# Designing a minibinder for eukaryotic translation elongation factor 1 epsilon-1

Target sequence: MAAAAELSLLEKSLGLSKGNKYSAQGERQIPVLQTNNGPSLTGLTTIAAHLVKQANKEYLLGSTAEEKAIVQQWLEYRVTQVDGHSSKNDIHTLLKDLNSYLEDKVYLTGYNFTLADILLYYGLHRFIVDLTVQEKEKYLNVSRWFCHIQHYPGIRQHLSSVVFIKNRLYTNSH

Starting binder sequence: MRRIPRRYRRRVRRIYREVVREFGLSRFTRAEVRAVRYNFFRVAEYYVERVEEGEDEEEAEEELYEFLENLLSHLLERRRA

Predicted complex (target, then binder):
């Protein structure tokens, strides 16, 4: 998904009614946002954090110093590890590591939904959509997390819904 | 002081109670219940904002119901130390 399209998705998920216009910089097409009264902002995660503040939803950046650090870590992970990967073998290593990390967590910070969950969901969508049933079961914690985020109101929007078999995800739902 | 407008509070609370009744809160720790309540009402704020902007209210309510059901199911499945 192009960065400008992803930022437009994020604007709608945050409840921002007026769309920004984004330019692209360099061969990598890094998004740039010109603010009204400040410097231009460069990069997906920098612009995304700005949009969170613009929407008055700064709690999405983390509430405690520890949560803020975890959010920043995963935003960097999105840009450096997810966006930088072009190999199928690399993505399965990433999914294995993410699966282990999520074993005892609902969200990337643990209990709280943050911008990290949104951007990692958007960044992984193209890979998760192509997983087989067996692969979804192999990465069960990732599948639970992804399924939860795609049902989070306002997040998925026009993105395709990835099908999961819920009795394989949740054995104690009652 | 940002809050759910009064005209939506009854519906939002009704959804919360219905799903919580189905699961039974005694299955969760106090920290988990606190997190569920916090996350649900934050999501309900999104729901109300979207309905105020013209999204279908019944569809948004179904999403809110499904969100809470998924959150509680997720908490039951996570591993504990």
């Amino acid at each position: 998904m192009a960065a400008a399209a992803e930022l437009s998705l994020l604007e709608k998920s945050l409840g921002l009614s007026k769309g920004n216009k984004y330019s692209a910089q360099g061969e990598r097409q890094i998004p740039v946002l010109q603010t009204n009264n400040g410097p231009s902002l460069t990069g997906l995660t920098t612009i995304a954090a700005h949009l969170v503040k613009q929407a008055n939803k700064e709690y999405l950046l983390g509430s405690t110093a520890e949560e803020k650090a975890i959010v920043q870590q995963w935003l960097e992970y999105r840009v450096t590890q997810v966006d930088g990967h072009s190999s199928k073998n690399d993505i399965h290593t990433l999914l294995k590591d993410l699966n282990s990390y999520l074993e005892d967590k609902v969200y990337l910070t643990g209990y709280n939904f943050t911008l990290a969950d949104i951007l990692l969901y958007y960044g992984l969508h193209r890979f998760i959509v192509d997983l087989t049933v067996q692969e979804k079961e192999k990465y069960l914690n990732v599948s639970r997390w992804f399924c939860h985020i795609q049902h989070y109101p306002g997040i998925r929007q026009h993105l395709s819904s990835v099908v999961f078999i819920k009795n394989r995800l949740y054995t104690n739902s009652h | 002081m940002r809050r759910i407008p009064r005209r939506y509070r009854r519906r939002v609370r009704r959804i919360y109670r219905e799903v919580v009744r189905e699961f039974g809160l005694s299955r969760f720790t106090r920290a988990e219940v606190r997190a569920v309540r916090y996350n649900f009402f934050r999501v309900a704020e999104y729901y109300v904002e979207r309905v105020e902007e013209g999204e279908d209210e019944e569809e948004a309510e179904e999403e809110l119901y499904e969100f809470l059901e998924n959150l509680l199911s997720h908490l039951l499945e996570r591993r504990r130390a």

All structures and outcomes here come from computation, and no affinity has been measured.

## Helix 3 against target R144 and T171

Q: With the starting binder as the reference, what does E77Q do in helix 3?

A: It is expected to leave affinity about the same, so the reference stays. Glutamine gives up the salt bridge to target R144 and a hydrogen bond to the N172 backbone, but still hydrogen-bonds to T171 and rests against R144 and Y170. The negative charge seems dispensable.

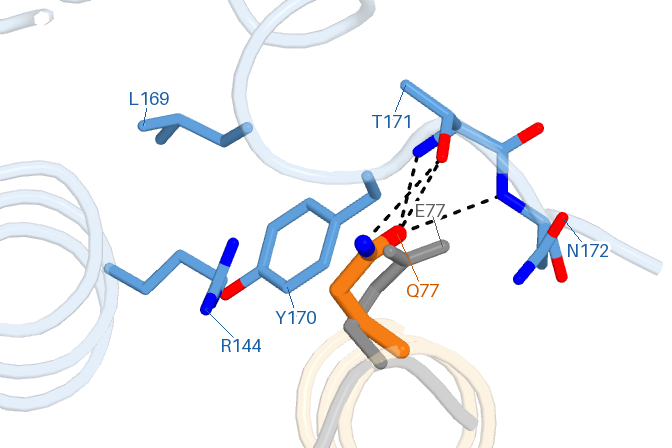
E77Q near target R144, T171 and N172, with the old side chain gray, the new one orange and target residues blue. In every panel, a dashed line is a polar contact in that particular model; the text goes by what most predictions agree on, which may be fewer bonds.

Q: What about E45R+E77Q?

A: Predicted affinity again holds level, and neither change is kept. Binder E45, in helix 2, only grazes target Y59, and arginine finds no lasting partner. Q77 behaves as before.

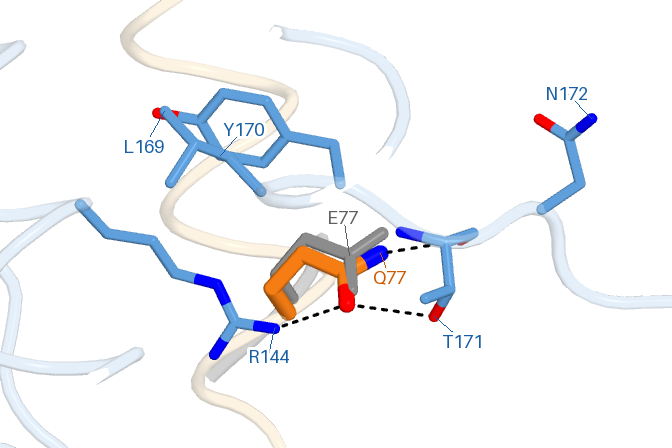
E77Q beside target R144, Y170 and T171.

## The end of helix 3 and the middle of helix 2

Q: How does R78K+R79N compare with the reference?

A: This design is expected to bind about as well and is not adopted. Binder R78, at the end of helix 3, lies against target D104 and Y111 and hydrogen-bonds to Y111. Lysine, also long and positive, loses that bond but adds contact with target K105. Position 79, in the loop beyond, has no steady contact either way.

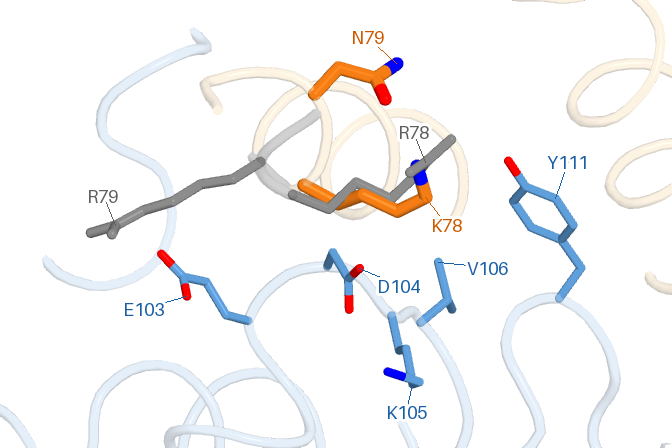
R78K+R79N near target D104, K105 and Y111.

Q: What follows from R42K+Y46V in helix 2?

A: The pair is expected to reduce affinity and is dropped. Binder R42 lay against target Y59, whereas lysine only brushes Y152 and P153. Y46 touched target K57 and Y152, while valine meets H148, H151 and Y152. The whole binder shifts, and its E77 loses the hydrogen bonds to target T171. The original side chains may help set the binder's position, though their roles cannot be separated.

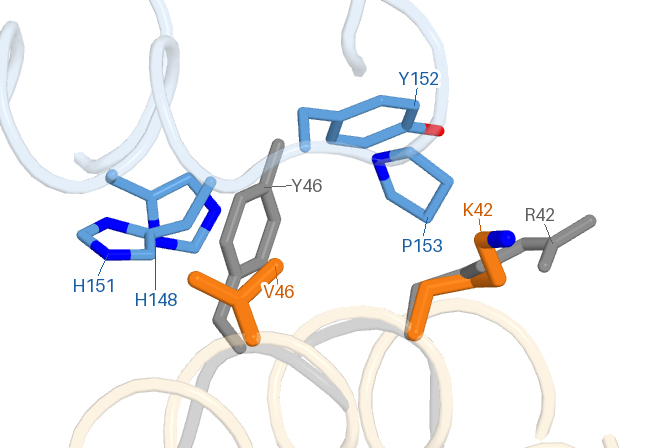
R42K+Y46V near target H148, H151 and Y152, with the old binder laid onto the new pose.

Q: Does R79K matter?

A: No difference in affinity is expected, and the reference stands. Neither side chain holds a contact with the target from this loop position.

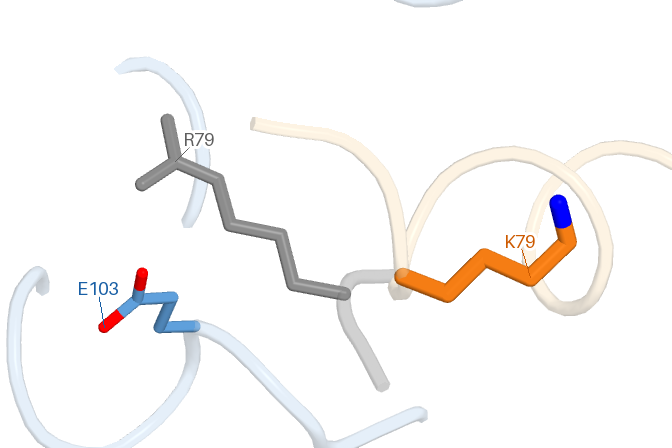
R79K with target E103.

## Beside target D104 and K105

Q: What happens with R78V?

A: The design is expected to be a much stronger binder and becomes the reference. Valine gives up arginine's hydrogen bond and packing with target Y111 and sits against D104 and K105. A compact nonpolar group may fit this loop better than a long, flexible cation that is costly to immobilize and strip of water.

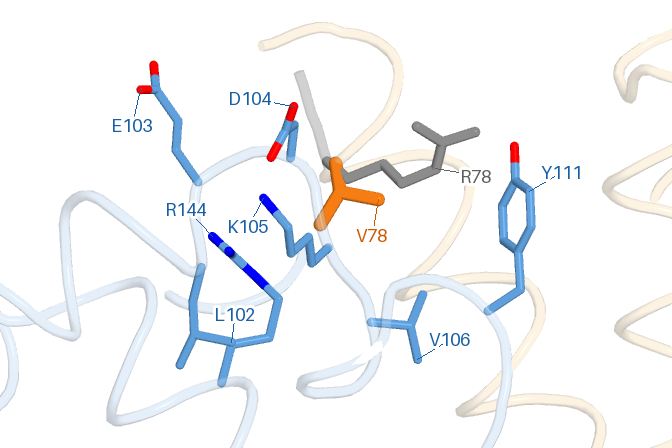
R78V among target D104, K105 and Y111.

Q: And V78A?

A: Alanine is expected to match valine in affinity, so V78 stays. It still touches target D104 and K105, suggesting that one methyl group is enough. Elsewhere, binder Y38 loses contact with target N112, and binder N39 its hydrogen bond to the F113 backbone, at no evident cost.

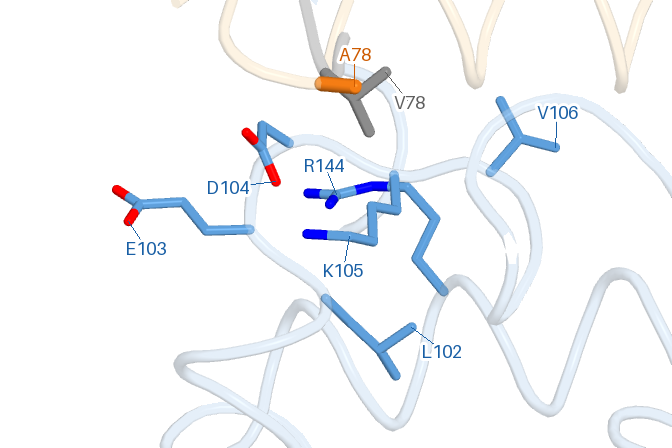
V78A beside target D104 and K105.

Q: How does E49K+V78S fare?

A: It is expected to be a weaker binder and is set aside. Serine keeps valine's neighbors and adds a hydrogen bond to the target K105 backbone. In helix 2, binder E49 lightly touched target K57, and lysine has no steady partner. The contacts lost with V78A go too, but were harmless to lose there. A polar group at 78 or a positive charge near target K57 could be responsible.

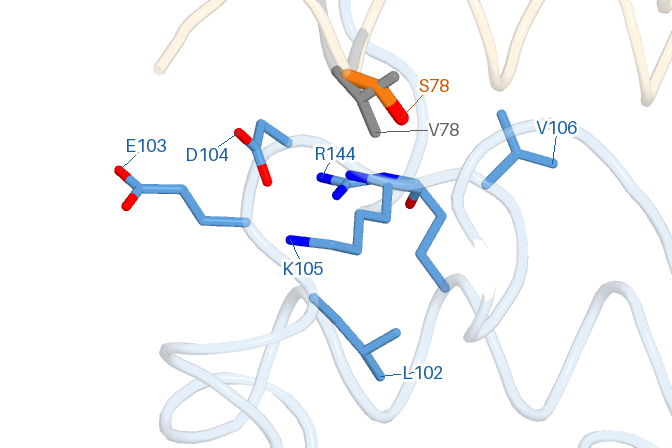
V78S next to target D104 and K105.

## Around target Y107 and H148

Q: What is the effect of F23I+F67Y?

A: Affinity is expected to be similar, leaving the reference in place. In helix 1, isoleucine loses the contact binder F23 made with target H174. In helix 3, tyrosine keeps phenylalanine's packing on target H148 and Y152, loses P153, and uses its hydroxyl to bond with Y107. The effects may be small or may cancel.

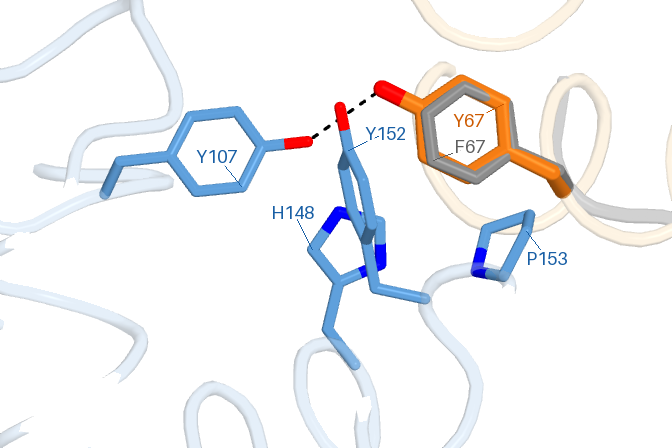
F67Y among target Y107, H148, Y152 and P153.

Q: What does N39D+N70S do?

A: Together they are expected to enhance affinity, and both enter the reference. In helix 2, binder N39 hydrogen-bonded to the backbone of target Y111 and F113. Aspartate bonds instead to Y107 and Y152, plausibly because a carboxylate accepts hydrogen bonds well from tyrosine hydroxyls. In helix 3, N70 bonded to target K166, while serine bonds to H148 and touches H151. Neither change can be credited alone.

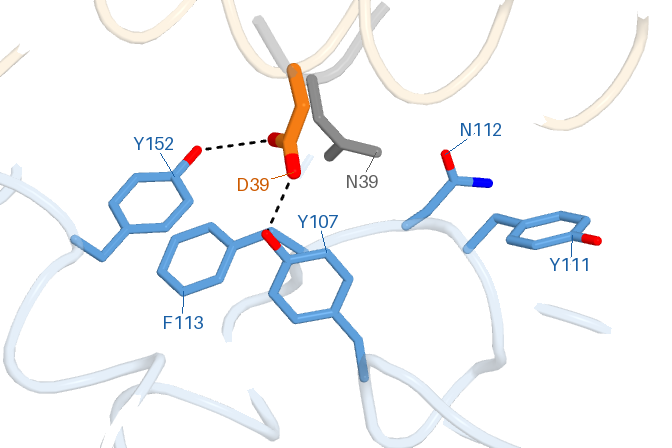
N39D with target Y107, Y111, F113 and Y152.

## Along target Y170

Q: What comes of E77F?

A: Phenylalanine is expected to reduce affinity, so E77 remains. The ring lies against target R144, Y170 and S173 but cannot make glutamate's salt bridge or its hydrogen bonds to T171. Binder E22 also lets go of target H174. Since glutamine was tolerated earlier, hydrogen bonding probably matters more at 77 than charge.

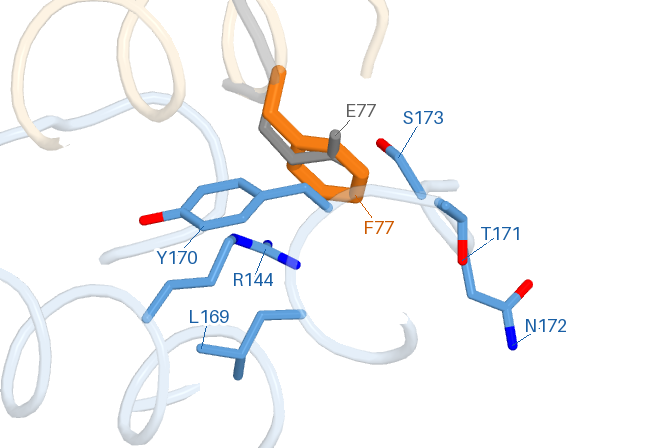
E77F near target R144, Y170, T171 and S173.

Q: Where does V36I+S73A leave the design?

A: Its expected affinity is essentially unchanged, and it is not carried forward. Binder position 36, in helix 2, has no steady target contact with either residue. In helix 3, alanine rests on target Y170 as serine did, so the hydroxyl appears unnecessary.

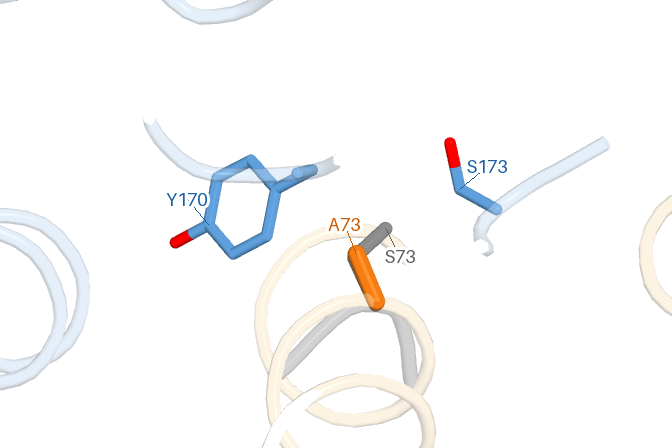
S73A beside target Y170 and S173.

Q: And Y46I+S73I?

A: A weaker binder is expected, and the reference holds. Binder Y46 now spans target P153 and G154, whereas isoleucine reaches only P153. I73 still touches target Y170, but binder E22 loses target H174, and binder H74 its bond to the K105 backbone. The missing ring at 46 or the added bulk at 73 may be the cause.

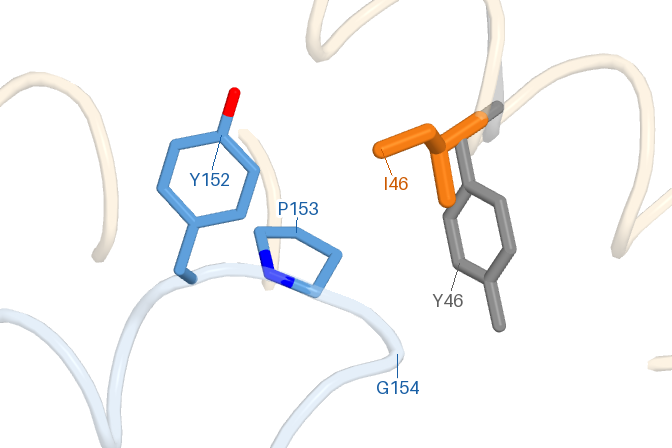
Y46I against target Y152, P153 and G154.

## Target H151, the C-terminal tail and the D104 loop

Q: How does F23Y+S70R compare?

A: This design is expected to be a stronger binder and takes over as the reference. Arginine keeps serine's hydrogen bond to target H148, adds one to the H151 backbone, and lies along H148, H151 and Y170. Binder residue 23 moves from target H174 to S173, and binder Y47 gains contact with P153. Arginine's reach across these aromatic side chains is a plausible benefit, although Y23 may contribute.

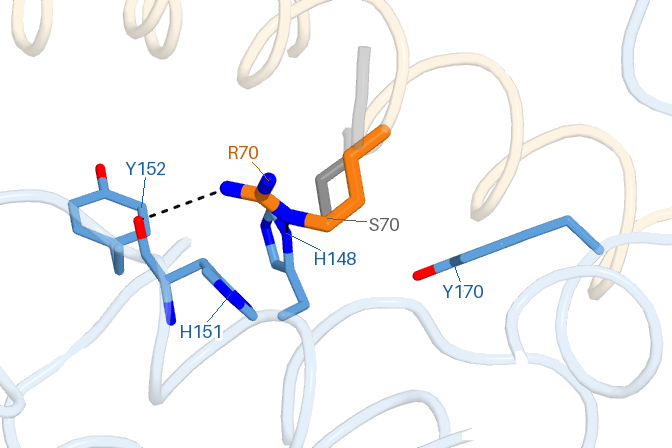
S70R among target H148, H151 and Y170.

Q: What results from R27Y+Y46G?

A: These changes are expected to reduce affinity and are not kept. From the loop after helix 1, binder R27 hydrogen-bonded to the backbone of target N172 and H174, while tyrosine makes no lasting contact. Glycine at 46 loses the packing on target P153 and G154 and may also loosen helix 2. Binder R70 slips off target Y170 as well. Either change could account for the decline.

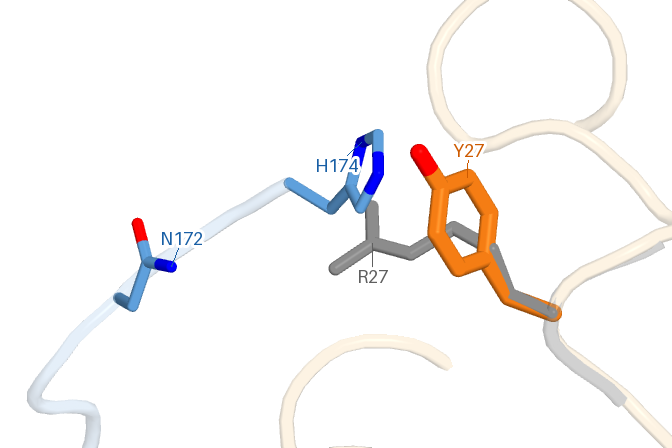
R27Y near target N172 and H174.

Q: What about R70N+V78R?

A: The result is expected to be a much weaker binder, so the reference is retained. Asparagine loses arginine's bonds to target H148 and H151 and merely skims K166 and Y170. R78 bonds to the target D104 backbone and touches D104 and K105, but lacks valine's contact with E103. Binder R27 and L76 also lose their hold on target N172. The earlier R78V result suggests that position 78 explains at least part of the drop.

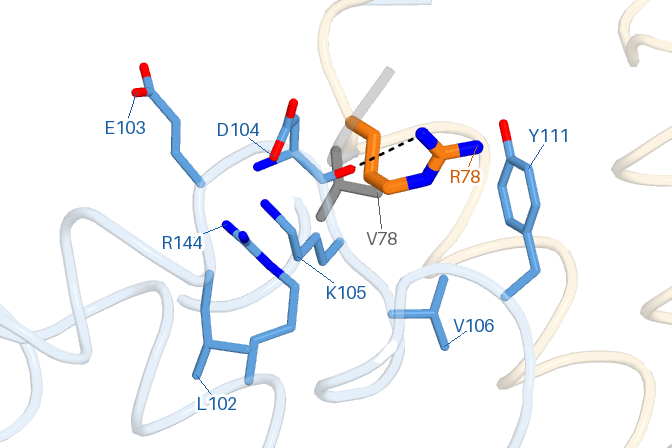
V78R beside target E103, D104 and K105.

## What the target wants from a binder

The best design carries F23Y+N39D+N70R+R78V. It is expected to be a much stronger binder than the start, and its modelled interface is confident.

Its sequence: MRRIPRRYRRRVRRIYREVVREYGLSRFTRAEVRAVRYDFFRVAEYYVERVEEGEDEEEAEEELYEFLERLLSHLLEVRRA

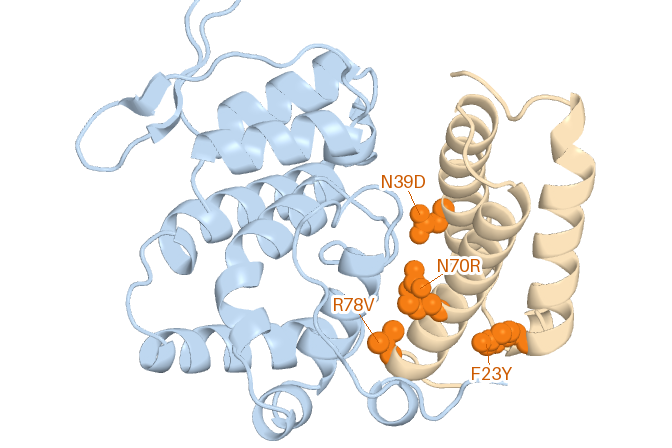
The whole final complex, with the target pale blue, the binder pale orange and side chains that differ from the start as orange spheres.

The predictions most clearly favor a small nonpolar side chain, valine or alanine, at binder position 78 beside target D104 and K105. At 77 they favor glutamate or glutamine, able to hydrogen-bond with target T171.

On evidence from paired changes, they also favor aspartate at 39 for target Y107 and Y152, arginine at 70 along H148 and H151, and tyrosine at 23 by S173. Binder Y46 on target P153 and G154, R27 on the target's tail and R42 on target Y59 appear worth keeping. Position 73 accepts serine or alanine, and 67 appears to accept either aromatic residue tried. Binder E32, A35, V43, Y47, L71, H74, L75 and L76 complete the interface but are untested, while the changes at 36, 45 and 79 make little predicted difference.

The predictions argue against long positive side chains at 78 and phenylalanine at 77. Removing the ring at 46 also looks unfavorable, since all three designs that do so, each with a second change, are expected to bind more weakly.